# Designing a minibinder for an ArsR family transcriptional regulator from Rhodothermus marinus

Target sequence: MTARPDNDQPQVAATASCCVPPRLQRLPASEAGHRARQLKALGHPVRLQILHLLAQAGDALCVCDIEAYFELKQPTISHHLRWLKEAGFLAAEVRGTYTYYRLQPEALSGLTGWLQQLTM

Starting binder sequence: DRWDSLSPEEKGRYVYALQQFFHRAVRAALRRGDDSPAARRRIAYERARFHYYHDRYAEEQDRYRAQQ

Predicted starting complex, target first:
Amino acid sequence: MTARPDNDQPQVAATASCCVPPRLQRLPASEAGHRARQLKALGHPVRLQILHLLAQAGDALCVCDIEAYFELKQPTISHHLRWLKEAGFLAAEVRGTYTYYRLQPEALSGLTGWLQQLTM
Amino acid sequence: DRWDSLSPEEKGRYVYALQQFFHRAVRAALRRGDDSPAARRRIAYERARFHYYHDRYAEEQDRYRAQQ
């Protein structure tokens, strides 16, 4: 009689599951590209400072308001604002002849959530 | 109060000067690390004055262009 009691309990499967390779999946290419563009847009000190200013303002600011806080000319500020807007962090609204920018906090929250998943 | 007596060129120079006062107030506070209520009130005053005349000037320029 050489039959061993075969333990059909999940305990054997749980022990074997530590030896079962995990199912690995890559991010969809579109999502990897989206997150890379977001991170690239944040990877500049001026753009981080612009986001910090807008968060403190709690309202939209025009380029001339933002320019006050930097030793940069308006075309340079507008360049940075376009990077942030195209990455989804800002919304633009025309009021009269001037463009106002406001945070879109959902984009930052989405990126933060995605980054937190990497640490789980 | 003398805004209406200014030429369009003079109005443009005045708005530019107000912008420089606003920017100078902000930059001086940043350089000194001054986040006091007095510094905040000065910045708010200069910003409000600049925005008021900046908007008036922009509206007047838009009316000129619309009448052309």

Every structure and every effect on binding described here is computed, not measured.

## 1. Positions 27 and 30

The first variant makes two replacements in the binder's first helix: R to L at position 27 and L to E at position 30. R27 hydrogen-bonds to the backbone of target E67, A68 and F70, and L30 rests against target Y69.

The predicted effect of the pair is much weaker binding, so the starting design stays. The variant has no reliable docked position. Leucine's side chain cannot donate hydrogen bonds, and glutamate puts a charge against an aromatic ring. Either could be responsible.

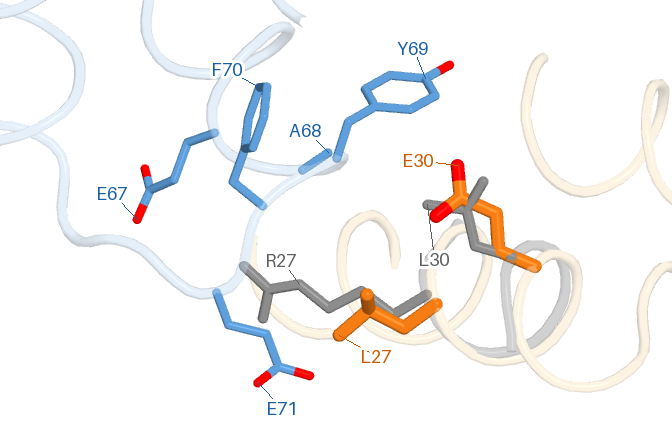
R to L at position 27 and L to E at position 30, overlaid on the earlier design's pose, with old side chains gray, new ones orange and target E67, A68, Y69, F70 and E71 blue. Each close-up shows one of several predicted models, with close polar atoms joined by dashes; the discussion ignores those that don't recur across predictions.

## 2. Position 47

This variant changes R to M at position 47, in the binder's second helix. R47 forms a salt bridge with target D65.

Predicted binding is worse than that of the starting design, and the replacement is dropped. No dependable pose emerges. Methionine is long and flexible like arginine but uncharged, which suggests that D65 needs a charged partner here.

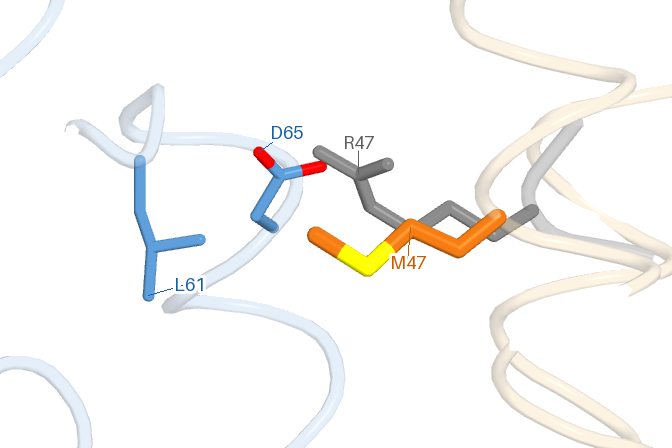
R to M at position 47, with target L61 and D65.

## 3. Position 19

The replacement is Q to N at position 19, in the first helix. Binder Q19 only grazes target E67 and Q74.

For this variant, the computed affinity declines, and the starting design remains the best so far. The placement on the target becomes uncertain. Asparagine holds the same amide on a shorter arm, so reach may matter, although such light contacts do not fully explain the loss.

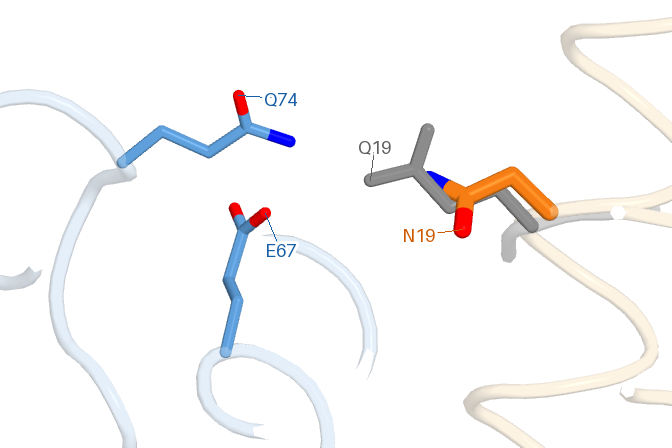
Q to N at position 19, with target E67 and Q74.

## 4. Positions 19 and 23

Two replacements come together in the first helix: Q to K at position 19 and H to F at position 23. Q19 brushes target E67 and Q74, while H23 lies against E67 and A68 and hydrogen-bonds to the backbone of C64.

The predicted outcome for engagement of the target is an improvement, and both replacements carry forward. K19 touches E67 only lightly. F23 gives up the hydrogen bond but stays against E67 and A68. In the second helix, binder R47 gains packing with target D65, and binder A58 with target T97. A more hydrophobic ring may suit the small A68, and lysine may benefit from the charge of E67, but their shares cannot be separated.

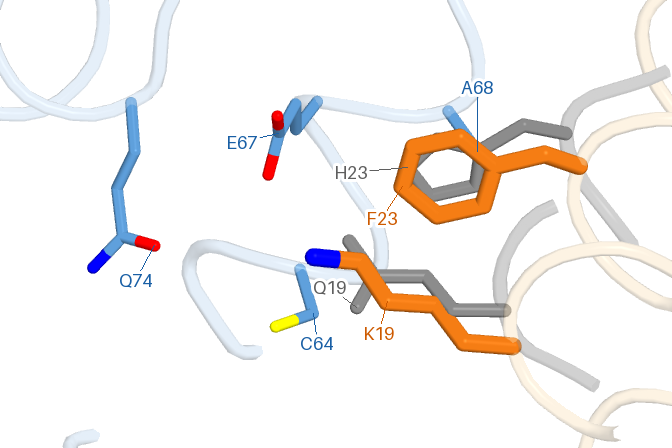
H to F at position 23 and Q to K at position 19, with target C64, E67, A68 and Q74.

## 5. Positions 19 and 27

This variant changes K to R at position 19 and R to E at position 27. Binder K19 sits at the edge of target E67, and R27 hydrogen-bonds to the backbone of target A68 and F70.

Against the target, the variant is predicted to perform far worse than the best design so far, and neither replacement is kept. It has no credible pose. The charge reversal at 27 is the likelier cause: the end of this target helix probably presents carbonyl oxygens, which suit arginine and repel glutamate. R19 is not tested alone.

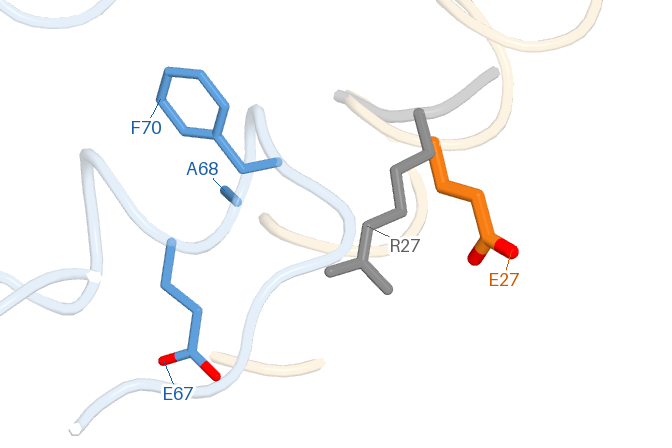
R to E at position 27, with target E67, A68 and F70.

## 6. Positions 23 and 38

The replacements are F to I at position 23 and A to E at position 38. Binder F23 covers target E67 and A68, while A38, in the second helix, has no lasting contact with the target.

The expected effect is weaker binding, so both are discarded. I23 reaches only A68, and E38 stays clear of the target. Binder K19 gains a hydrogen bond to target Q74, but R27 loses its bond to the backbone of target A68, H54 its bond to target Y98, and A58 its packing with target T97. Position 23 is the more plausible cause because it lies in the interface.

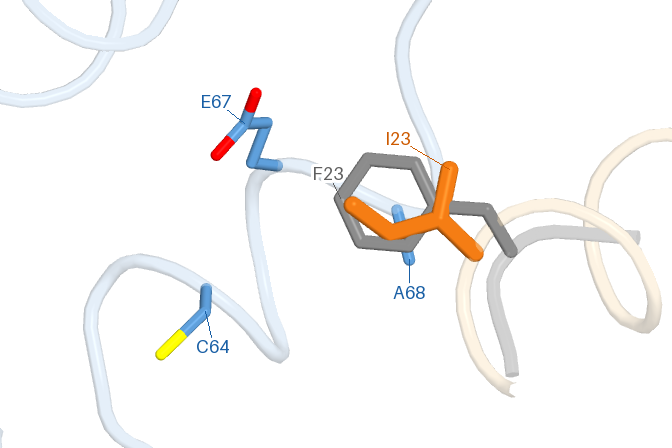
F to I at position 23, with target C64, E67 and A68.

## 7. Position 23

Here F to I at position 23 is made alone, replacing the ring that lies over target E67 and A68.

Modelled binding is worse than that of the best design so far, and F23 stays. Isoleucine again touches only A68. Binder R27 loses its bond to the A68 backbone, and R47 its packing with target D65. This replacement is therefore enough for a predicted loss without E38. A short, branched side chain apparently cannot cover the surface that a flat ring does.

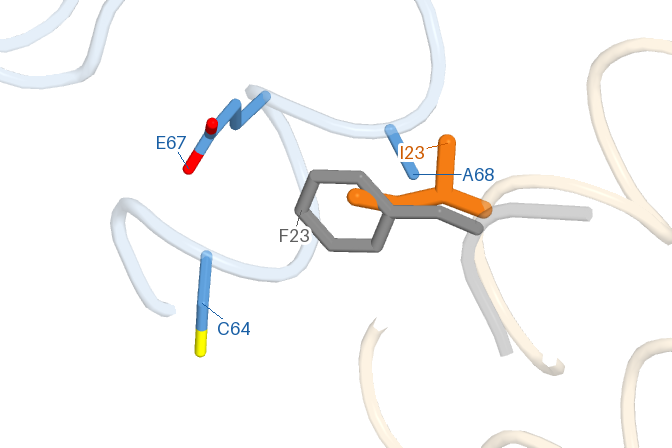
F to I at position 23, with target C64, E67 and A68.

## 8. Position 27

The replacement is R to G at position 27, removing the side chain that hydrogen-bonds to the backbone of target A68 and F70.

For this variant, the predicted affinity declines, so R27 is retained. G27 makes no steady contact, and a new backbone hydrogen bond between binder H54 and target Y98 does not compensate. The missing arginine bonds probably account for the loss, though glycine may also loosen the binder's helix.

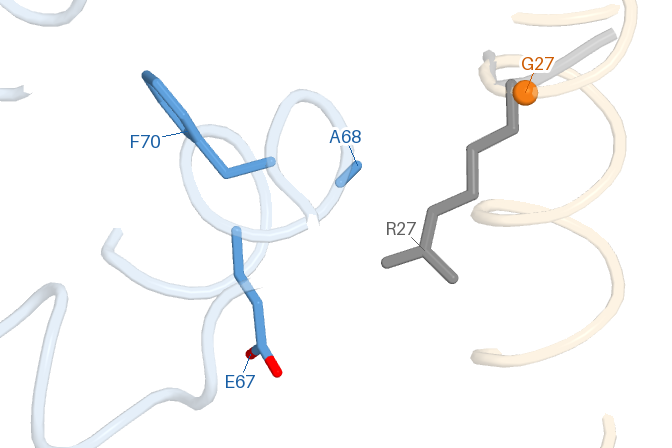
R to G at position 27, with target E67, A68 and F70.

## 9. Position 51

This variant changes H to L at position 51, in the second helix. Binder H51 hydrogen-bonds to target D65 and Y100 and leans on Y98.

The computed outcome for engagement of the target is a loss, and the replacement is set aside. L51 still meets Y98 but forms neither hydrogen bond, and binder F22 loses its packing with D65. The position appears to need a polar group that can link the target's helix to its neighboring strand.

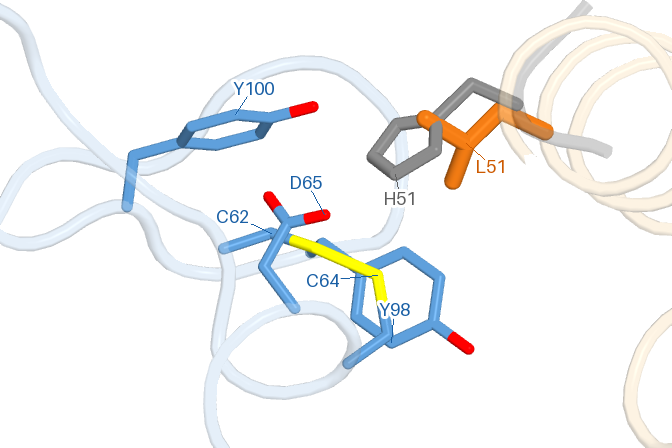
H to L at position 51, with target C62, C64, D65, Y98 and Y100.

## 10. Position 54

The replacement is H to K at position 54, further along the second helix. Binder H54 both packs against and hydrogen-bonds to Y98, on a target strand.

Against the target, this variant is predicted to perform better, and it becomes the best design so far. K54 still lies against Y98 but hydrogen-bonds to Y100 instead. Binder R47 loses its packing with target D65, and A58 with target T97. Lysine's length probably lets it run along one tyrosine and reach the other, and its charge may suit the aromatic rings and the acidic surface nearby.

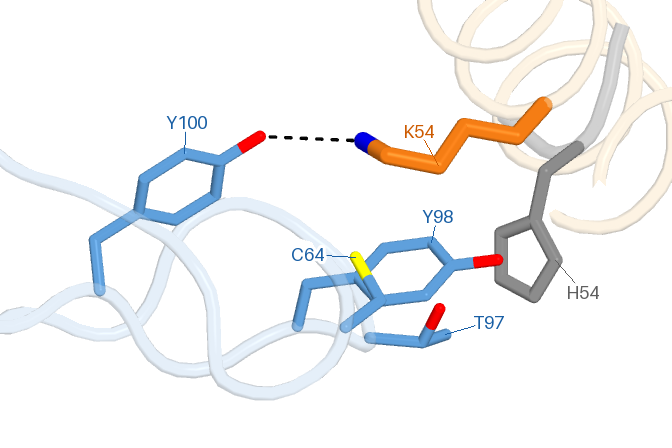
H to K at position 54, with target C64, T97, Y98 and Y100.

## 11. Positions 9 and 54

This variant changes E to R at position 9 and K to R at position 54. Binder E9, in the first helix, makes no steady target contact, while K54 lies against target Y98 and hydrogen-bonds to Y100.

The predicted effect is stronger binding, and both replacements join the best design so far. R9 remains out of contact, and R54 keeps lysine's partners. Elsewhere, binder K19 forms a salt bridge with target E67, R47 regains packing with target D65, and H51 makes a hydrogen bond to target Y100. Arginine's flat guanidinium group may fit the tyrosines better, but R9 could also help by making the binder more positive opposite an acidic site.

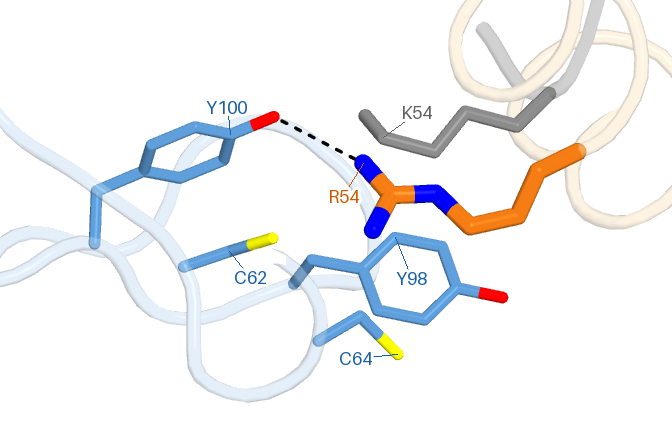
K to R at position 54, with target C62, C64, Y98 and Y100.

## 12. Positions 27 and 54

The replacements are R to E at position 27 and R to K at position 54. Binder R27 hydrogen-bonds to the backbone of target E67, A68 and F70, and R54 engages target Y98 and Y100.

Predicted binding is far worse than that of the best design so far, so both arginines stay. The variant finds no reliable pose. K54 is compatible with the interface in variant 10, whereas both variants carrying E27 lose their pose. That points to glutamate facing the target backbone as the main problem.

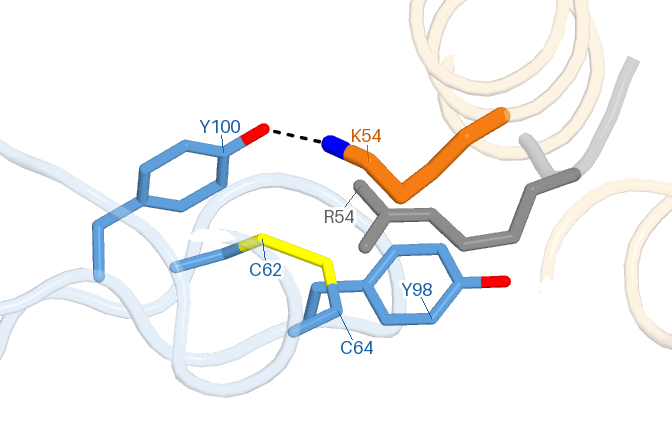
R to K at position 54, with target C62, C64, Y98 and Y100.

## 13. Positions 23 and 50

This variant changes F to W at position 23 and F to Y at position 50. Binder F23 rests on target E67 and A68, and F50, in the second helix, on target C64.

The computed affinity declines sharply, and neither replacement carries forward. The model cannot place the binder with confidence. Tryptophan may be too bulky against the target helix, or tyrosine's hydroxyl may lack room or a partner near C64. The pair does not distinguish these explanations.

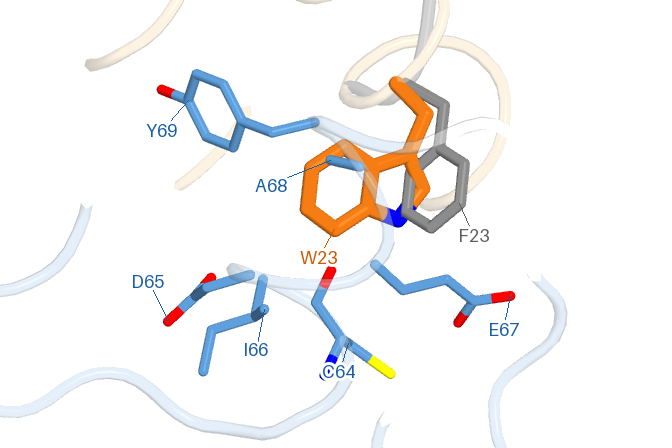
F to W at position 23, overlaid on the earlier design's pose, with target C64, D65, I66, E67, A68 and Y69.

## 14. Positions 23 and 47

The replacements are F to M at position 23 and R to Q at position 47. Binder F23 covers target E67 and A68, while R47 packs against target D65 and forms a salt bridge with it.

The predicted outcome for engagement of the target is a large loss, and both are dropped. M23 keeps the ring's partners, but Q47 offers D65 only a hydrogen bond. Binder H51 loses its bond to target Y100, and A58 its packing with target T97. As in variant 2, removing the charge at 47 is a plausible cause, although the flexible M23 may contribute.

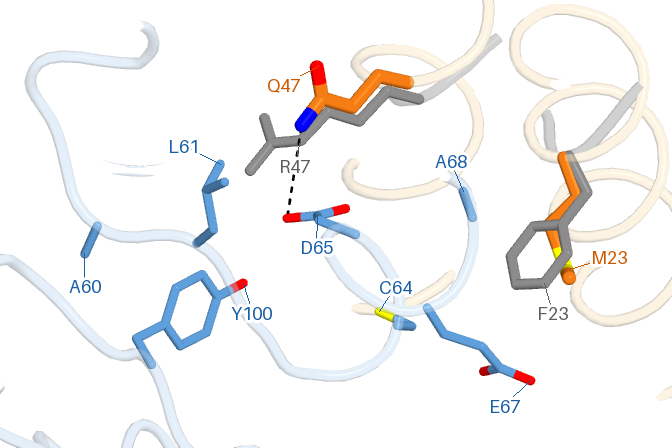
R to Q at position 47 and F to M at position 23, with target A60, L61, C64, D65, E67, A68 and Y100.

## 15. Position 54

This variant changes R to E at position 54. Binder R54 lies along target Y98 and hydrogen-bonds to Y100.

Against the target, it is predicted to perform far worse than the best design so far, so R54 remains. E54 still touches Y98 but makes no bond to Y100. The salt bridge from binder K19 to target E67 also disappears, as does the packing of binder F50 with target C64. With the histidine, lysine and arginine results, this suggests a preference for a long, positive side chain.

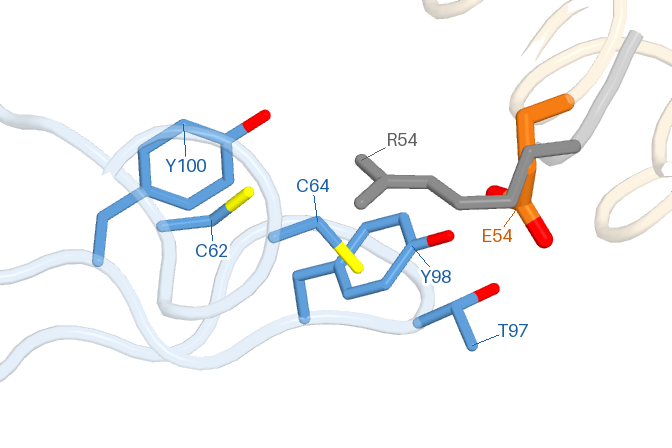
R to E at position 54, with target C62, C64, T97, Y98 and Y100.

## 16. Position 31

The replacement is R to A at position 31, in the first helix. Binder R31 has no persistent contact with the target.

The expected effect is that binding gets neither stronger nor weaker, and the best design so far keeps R31. A31 makes no steady contact either. Alanine suits a helix and no interface bond is removed, which probably explains the tolerance.

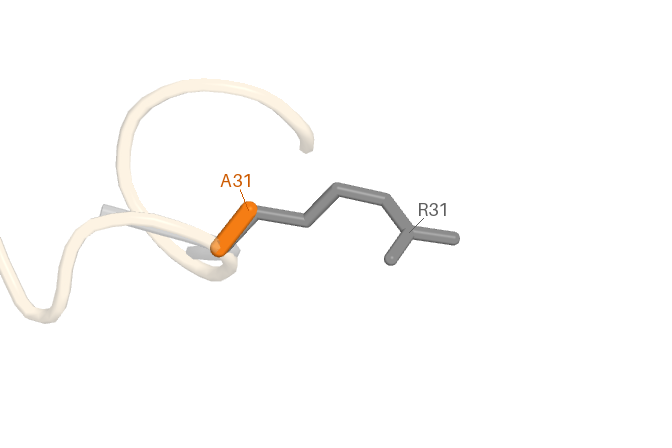
R to A at position 31, with no target residue close enough to be drawn.

## 17. Position 26

This variant changes V to L at position 26, in the first helix. Binder V26 nestles against target A68 and Y69.

Modelled binding is far worse than that of the best design so far, and valine stays. No convincing pose is found. Both residues are hydrophobic, so shape is the likely issue: the longer leucine may push the two helices apart.

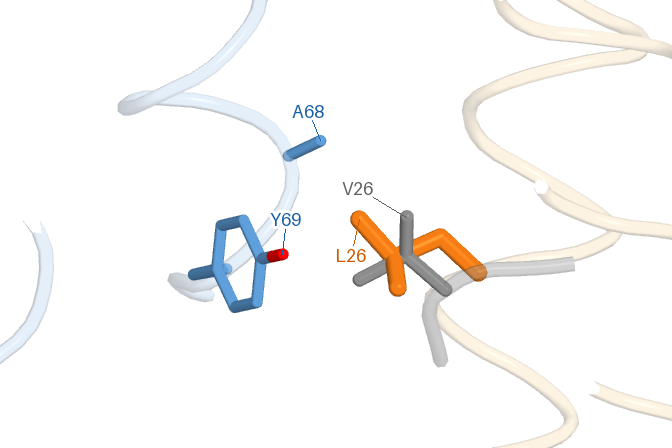
V to L at position 26, with target A68 and Y69.

## 18. Positions 19 and 62

The replacements are K to S at position 19 and D to F at position 62. Binder K19 forms a salt bridge with target E67, while binder D62, in the second helix, just brushes target T97.

For this variant, the predicted affinity declines steeply, and neither replacement is kept. Neither S19 nor F62 holds a target contact, and binder A58 loses its packing with T97. Serine is too short and lacks the charge to pair with E67, which plausibly matters, but F62 may share the responsibility.

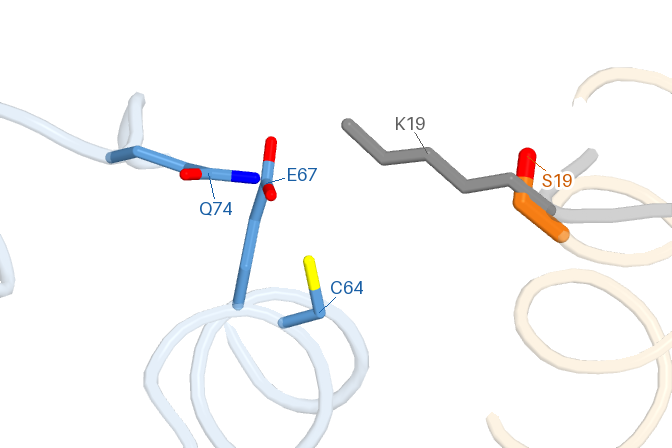
K to S at position 19, with target C64, E67 and Q74.

## What this target wants from a binder

The best design overall is variant 11, with this sequence: DRWDSLSPREKGRYVYALKQFFFRAVRAALRRGDDSPAARRRIAYERARFHYYRDRYAEEQDRYRAQQ

It differs from the start by E to R at position 9, Q to K at position 19, H to F at position 23 and H to R at position 54. Its predicted binding is far better than the starting design's, and its interface is modelled with confidence.

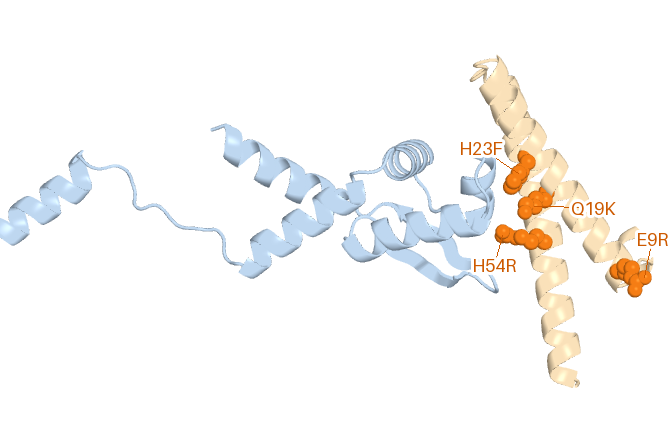
The whole final complex, with the target pale blue, the binder pale orange and the side chains that differ from the start as orange spheres.

On the binder's first helix, the predictions favor a closely fitted hydrophobic face against the target helix: F22 on target D65 and A68, F23 on E67 and A68, the compact V26 on A68 and Y69, and L30 on Y69. Long, positive side chains flank it, with K19 pairing with target E67 and R27 bonding to the target backbone at E67, A68 and F70.

On the second helix, they favor R47 for a salt bridge with target D65, the polar H51 between target D65 and Y100, and a long, positive residue at 54 across target Y98 and Y100. Binder F50 covers target C64, and A58 meets target T97. F22 and A58 are never replaced, and L30 and F50 only in pairs, so their individual requirements are less certain. Position 31 tolerates alanine, and the contribution of R9 is unresolved.

The predictions argue against acidic residues at binder positions 27 and 54, removing the side chain at 27, neutralizing 47, leucine at 26 or 51, isoleucine at 23 and shorter side chains at 19.